Biochemist: A tryptophan sits in a helix at this site on Sll7044, a cyanobacterial protein, with a leucine, a phenylalanine and polar residues nearby.

The target is: MKIVVFNGKGGVGKSTIAANLAVISASPLLDADPQATCCYWADRRGSNSPEVVDVSLGRVAIRLKALERAIVDLPGASVPGVHDALSVADVVLVPVVYDQATLDALPATLELARNAHRPTTMLLNRLHPRAHADGIVTSLAPLNVPICLTPVRERASHRDWWSQGLVAADFPDTDAGGDILQIWQWLQTQNYA

The starting minibinder is: SRFRISPAEDREAMRILGKVFEGKGDEEEILRAMRLLKRAVDPRGKALLALFEFAYPKWKAAQ

In silico complex, binder last:
Amino acid sequence: MKIVVFNGKGGVGKSTIAANLAVISASPLLDADPQATCCYWADRRGSNSPEVVDVSLGRVAIRLKALERAIVDLPGASVPGVHDALSVADVVLVPVVYDQATLDALPATLELARNAHRPTTMLLNRLHPRAHADGIVTSLAPLNVPICLTPVRERASHRDWWSQGLVAADFPDTDAGGDILQIWQWLQTQNYA
Amino acid sequence: SRFRISPAEDREAMRILGKVFEGKGDEEEILRAMRLLKRAVDPRGKALLALFEFAYPKWKAAQ
């Protein structure tokens, strides 16, 4: 499965989601974000599991076509080359933080994914630990884009793991790691290919 | 060399370590895992010990 993680708005936690999916799926991670956040994480991790590759945005589509599976961390802005990268995905995964700035920008992100003519799904990220996802899912229903019912919650452990070159997916027995496993299993049932 | 961790010991150490990062688990279990890892001479065993040494003080303070 080739998953392209994208939101045209920054600050939604794309790199963390991409790294978790790369770990849980045992897939290569293509870091196409100019900030190289996943590459710095990989340096701290000190492992090729997963392999993390720095890829310029203009080269993502060619690199992705040569792979059977991959996770791509795209730039957090709508810039030239994004359309080509989105167009080769099996699925476009859109992380959503439930705040007004992210919600105001979300339709533009979904339009870019729609114009790439690829399956798209939303994933709630950085959800308050006590927040109920069902009300948020209901409020997003008018966008008419599927949403994974398992959220990624805001937790101090995500920051601590990240600082050590780890992610929740390294610990599937934890609540956070279990959520990543559920998200991955749900994506596998959607028949995007 | 004295000791290389087995795949089973790696999995058990990772299971315990995940609890520690979340402020959960049993202190005797944590300390037992750390004592085992202190005997390890392989790079993986040393890396796991370093992760426990990072996480355990935070876990202790949160109890």
């Amino acid at each position: 499965m080739k998953i392209v993680v994208f939101n045209g708005k920054g600050g939604v936690g794309k790199s963390t989601i991409a790294a978790n999916l790369a770990v849980i799926s045992a897939s290569p991670l293509l870091d196409a974000d100019p900030q190289a956040t996943c590459c710095y994480w990989a340096d701290r991790r000190g492992s090729n599991s997963p392999e993390v590759v720095d890829v310029s945005l203009g080269r993502v589509a060619i690199r992705l076509k040569a792979l059977e599976r991959a996770i791509v961390d795209l730039p957090g802005a709508s810039v030239p080359g994004v359309h080509d990268a989105l167009s080769v995905a099996d699925v476009v995964l859109v992380p959503v933080v439930y705040d007004q700035a992210t919600l105001d920008a979300l339709p533009a992100t979904l339009e870019l994914a729609r114009n790439a003519h690829r399956p798209t799904t939303m994933l709630l990220n950085r959800l308050h630990p006590r927040a109920h996802a069902d009300g948020i899912v209901t409020s997003l229903a008018p966008l008419n884009v599927p949403i994974c019912l398992t959220p990624v919650r805001e937790r101090a452990s995500h920051r601590d793991w990240w600082s050590q070159g780890l992610v929740a997916a390294d610990f599937p027995d934890t609540d956070a790691g279990g959520d990543i496993l559920q998200i991955w299993q749900w994506l596998q049932t959607q028949n995007y290919a | 060399s004295r000791f290389r961790i087995s795949p089973a010991e790696d999995r058990e150490a990772m299971r315990i370590l995940g609890k520690v990062f979340e402020g959960k688990g049993d202190e005797e279990e944590i300390l037992r895992a750390m004592r085992l890892l202190k005997r390890a001479v392989d790079p993986r065993g040393k890396a796991l010990l370093a992760l426990f040494e990072f996480a355990y003080p935070k876990w202790k303070a949160a109890q």

How do they meet?

Structural biologist: Both the structures and the effects are computed predictions, with no lab measurement. Binder helix 1 lays M14, L17, F21 and E22 across the target's W161, L166, F171 and their neighbors. On helix 3, L51 and F54 touch target Q164, while K58 forms a salt bridge with target D160.

Biochemist: What does L17W+G18M+F54T do?

Structural biologist: It scores far below the start, and the variant cannot be placed reliably. Two larger side chains may crowd target F171, while threonine removes the ring beside target Q164, but the mutations cannot be judged separately.

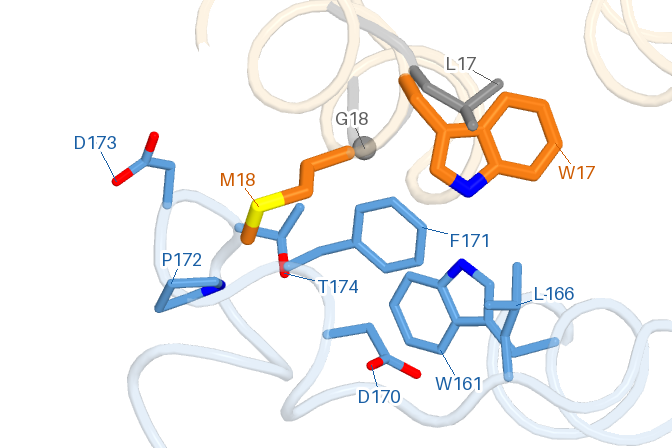
L17W and G18M on the earlier pose near target W161, L166 and F171, with old side chains gray, new ones orange and target residues blue. Only one of the repeated predictions is pictured each time, with dashes for its possible hydrogen bonds; the discussion ignores those that don't recur across predictions.

Biochemist: And F21S+A50N+L51A?

Structural biologist: It is predicted to be highly beneficial and becomes the working design. F21 lay against target D160, W161, L166 and F171; serine instead hydrogen-bonds to W161. A51 retains target Q164 but leaves L166, and N50 grazes Q164. The binder shifts, bringing its M14 to target L166 and its R44 to the backbone of target R45, although K24 loses a salt bridge. Smaller side chains may allow better seating, but no single mutation can take the credit.

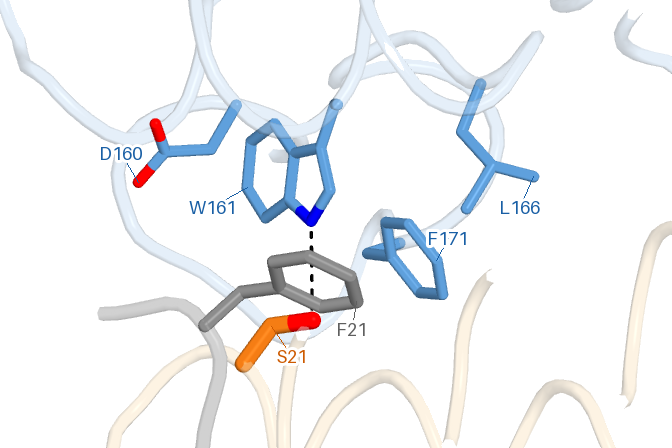
F21S beside target D160, W161, L166 and F171.

Biochemist: What about L17V in that design?

Structural biologist: It is computed to be very unfavorable. Both side chains reach target F171 from helix 1, so the contacts don't explain it. Valine is shorter and less suited to helices, which may matter in this setting.

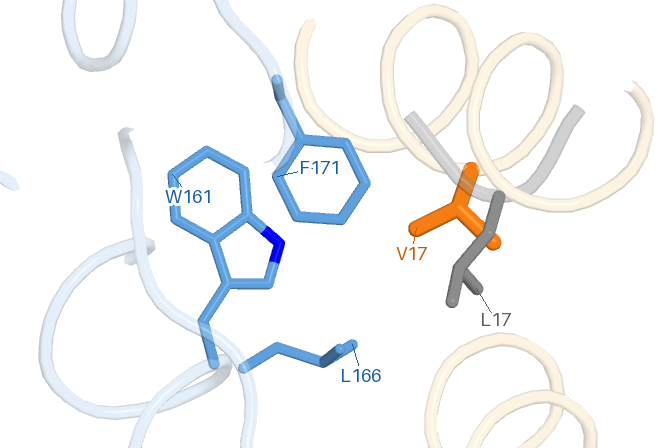
L17V near target W161, L166 and F171.

Biochemist: How does N50F fare, on helix 3?

Structural biologist: It scores below the working design. The ring rests on target Q164, which asparagine only brushed, but binder A47 loses target R45. Extra bulk may nudge the helix aside.

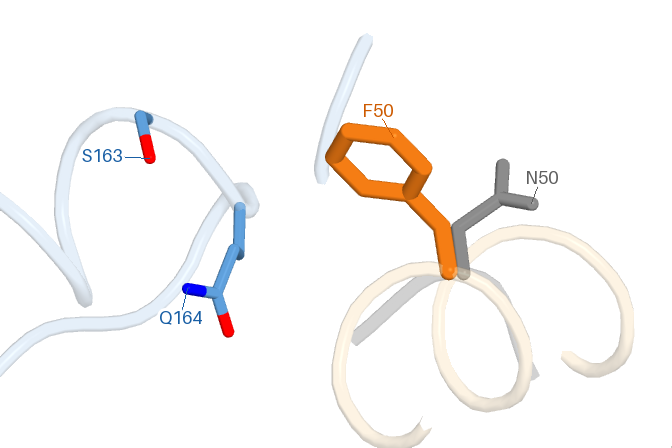
N50F beside target S163 and Q164.

Biochemist: What happens with R44H in the binder?

Structural biologist: It is expected to be a much weaker binder. Histidine keeps the hydrogen bonds to the backbone of target R45 and G46 and still touches S47, but binder P43 takes over the packing against G46. Arginine's long chain may fit this stretch better, despite the nearby positive charge of target R45.

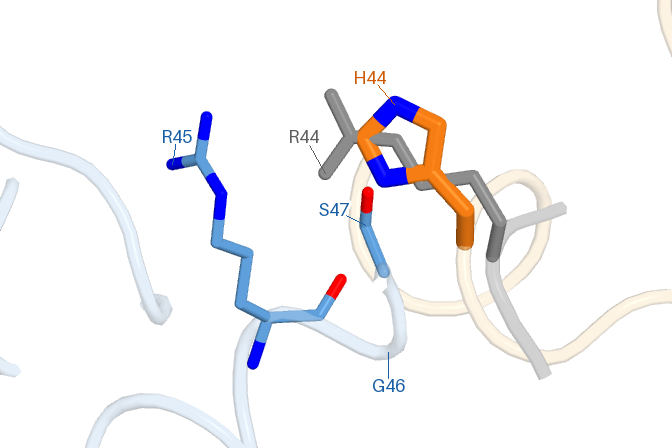
Binder R44H beside target R45, G46 and S47.

Biochemist: And N50E?

Structural biologist: It is computed to be favorable and is carried forward. Like asparagine, glutamate only skims target Q164, so no new contact explains the gain. Its greater helix preference or a longer-range attraction to the target's arginines could contribute.

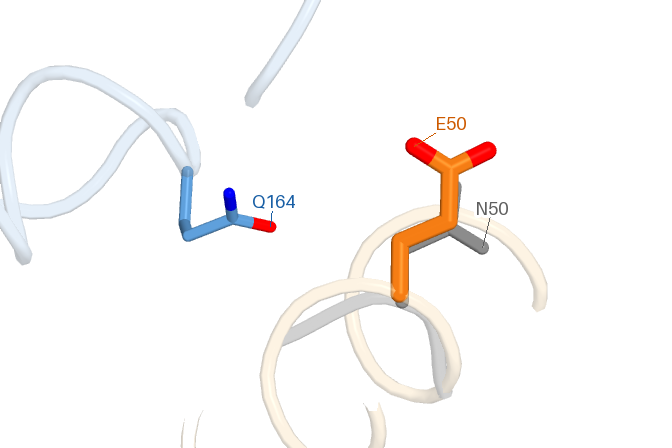
N50E near target Q164.

Biochemist: What comes of G18L+A47L+E50D?

Structural biologist: It is predicted to be strongly deleterious, with no dependable placement. G18 was just within reach of target F171 and T174, and A47 sat against target R45, so leucines may not fit. Aspartate also favors helices less than glutamate does. Any of these could be responsible.

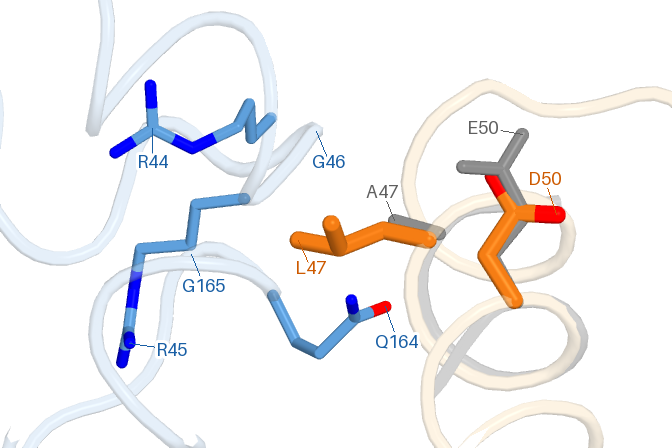
A47L and E50D on the earlier pose near target R44, R45, G46 and Q164.

Biochemist: What about F54D?

Structural biologist: It scores far below the working design. F54 covered target D160 and Q164, whereas aspartate puts a negative charge beside D160 and probably repels it. Binder S21 also loses its hydrogen bond to target W161, and A47 parts from target R45.

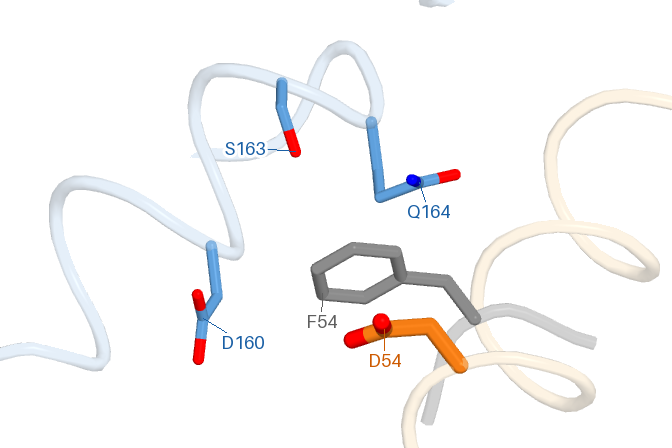
F54D beside target D160, S163 and Q164.

Biochemist: And F54W?

Structural biologist: That variant is expected to be a weaker binder. Tryptophan still covers target D160 and Q164, but the binder loses K58's salt bridge and A47's contact with target R45. The larger ring may displace its neighbors, and phenylalanine stays.

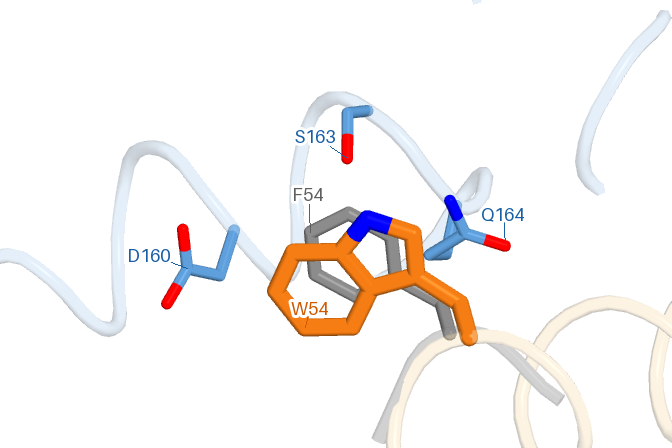
F54W beside target D160, S163 and Q164.

Biochemist: What does A55F do, one position along?

Structural biologist: It is predicted to be beneficial and joins the working design. Alanine had no consistent contact, while phenylalanine reaches target D160 and W161, plausibly filling unused space by the tryptophan. Binder L17 also switches from target F171 to L166.

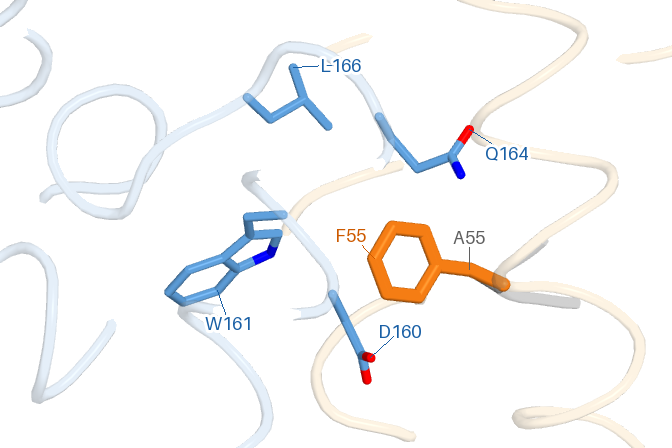
A55F among target D160, W161, Q164 and L166.

Biochemist: How does L17V fare with F55 present?

Structural biologist: It is predicted to be neutral, and leucine stays. Valine touches target F171 where leucine touched L166. The same mutation was very costly earlier, so F55 or E50 may have made the interface less dependent on this side chain.

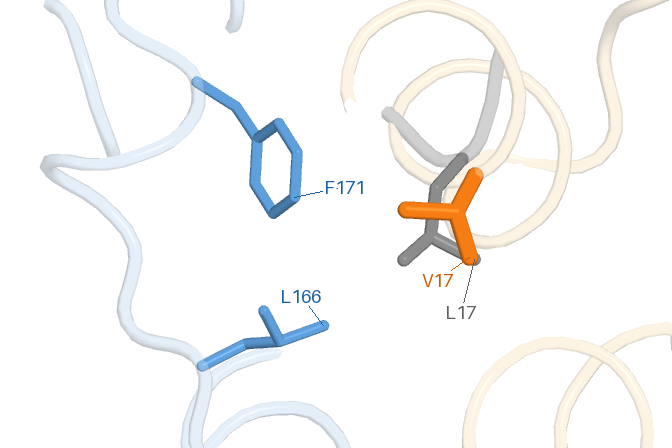
L17V beside target L166 and F171.

Biochemist: And E22Q+F54R+F55H?

Structural biologist: It is computed to be highly unfavorable, and the binder's position becomes uncertain. E22 lay against target T174, and the two phenylalanines covered target D160, W161 and Q164. Making both positions polar may undo that packing, though E22Q could contribute too.

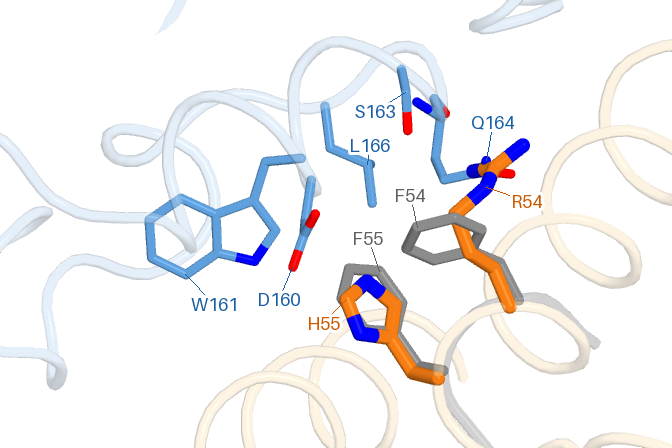
F54R and F55H on the earlier pose near target D160, W161 and Q164.

Biochemist: What about A51L, restoring the starting residue?

Structural biologist: It scores below the working design. Leucine keeps target Q164 and adds L166, but binder M14 and L17 both lose L166, and M14 also leaves target D170. Leucine seems to compete with helix 1 for that surface. New contacts, including a salt bridge from E22 to target R155, don't compensate.

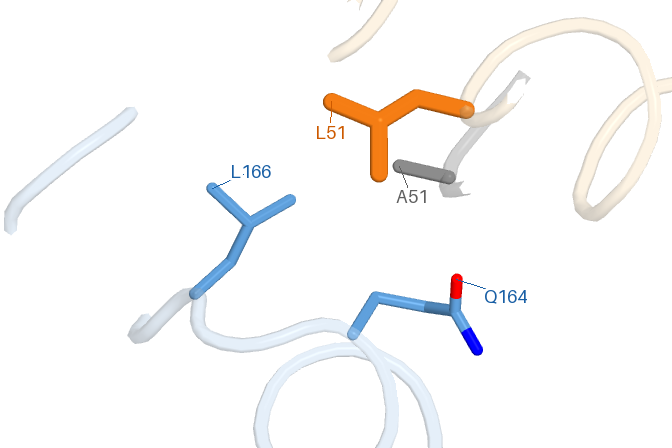
A51L beside target Q164 and L166.

Biochemist: And A51L+F54L+F55I?

Structural biologist: It is expected to be a far weaker binder. L51 spreads onto target D160 and W161, while L54 and I55 touch only D160, giving up Q164 and W161 respectively. Binder R44 loses its hydrogen bond to target R45. Branched side chains may substitute poorly for flat rings here, but A51L is already unfavorable alone.

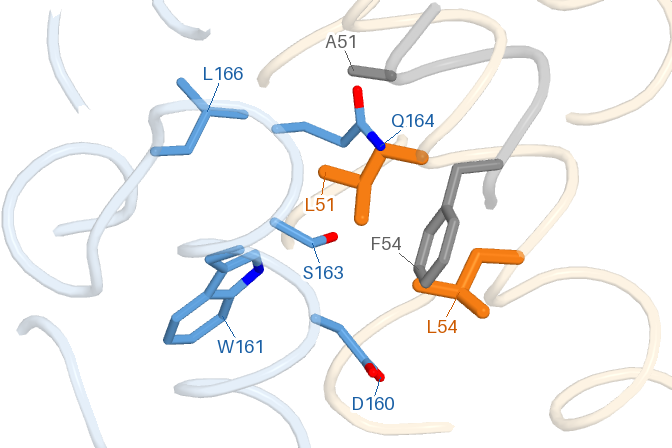
A51L and F54L near target D160, W161, Q164 and L166.

Biochemist: What does G18F+R44E+A51T do?

Structural biologist: It is predicted to be strongly deleterious. F18 lies against target W161, F171 and T174, where glycine made little contact, and T51 keeps target Q164. However, E44 loses arginine's hydrogen bonds and merely brushes the target's G46 loop, while binder M14 and L17 leave target L166. These losses plausibly outweigh the gains, though no mutation is isolated.

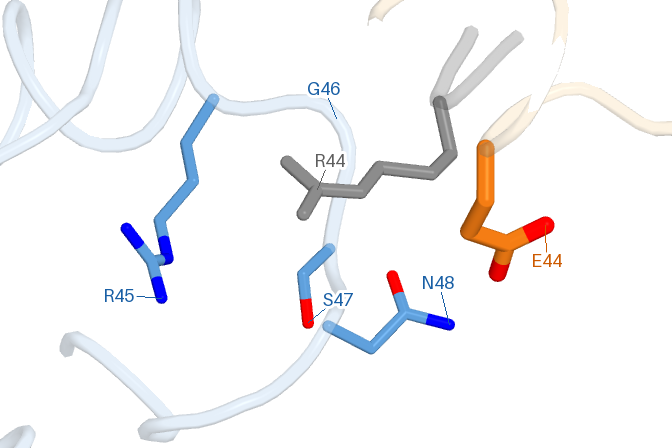
Binder R44E near target R45, G46, S47 and N48.

Biochemist: Which design comes out best overall?

Structural biologist: The one carrying F21S+A50E+L51A+A55F, which scores far above the start and has a confidently predicted interface.

Its sequence is: SRFRISPAEDREAMRILGKVSEGKGDEEEILRAMRLLKRAVDPRGKALLEAFEFFYPKWKAAQ

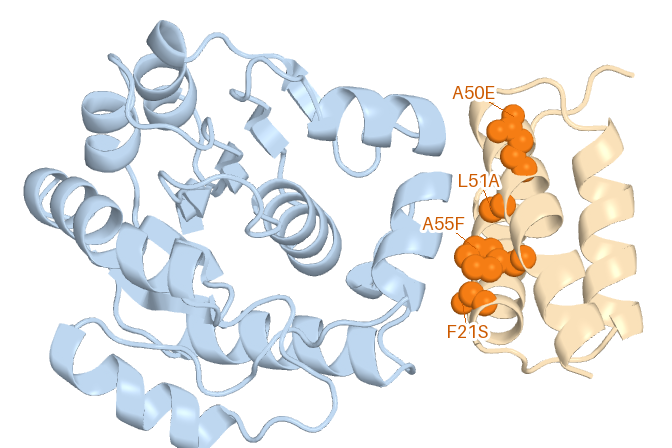
The final complex, with the target pale blue, the binder pale orange and side chains that differ from the start as orange spheres.

Biochemist: So what does this target want from a binder?

Structural biologist: The predictions favor phenylalanines at binder positions 54 and 55, covering target D160, W161 and Q164, with K58 pairing with D160. They favor arginine at binder 44, along target R45 to S47, and a small alanine at 51, which seems to leave target L166 free for the hydrophobic M14 and L17. At position 50, on the rim, glutamate fares better than asparagine or phenylalanine. Serine at 21 supplies a hydrogen bond to target W161, though its benefit appears only in combination.

The predictions argue against aspartate or tryptophan at 54, histidine at 44 and leucine at 51, while the cost of valine at 17 depends on the rest of the design. Bulk at 18 or 47 is suspect, but only from combined mutations. Judge each new contact alongside whatever it displaces.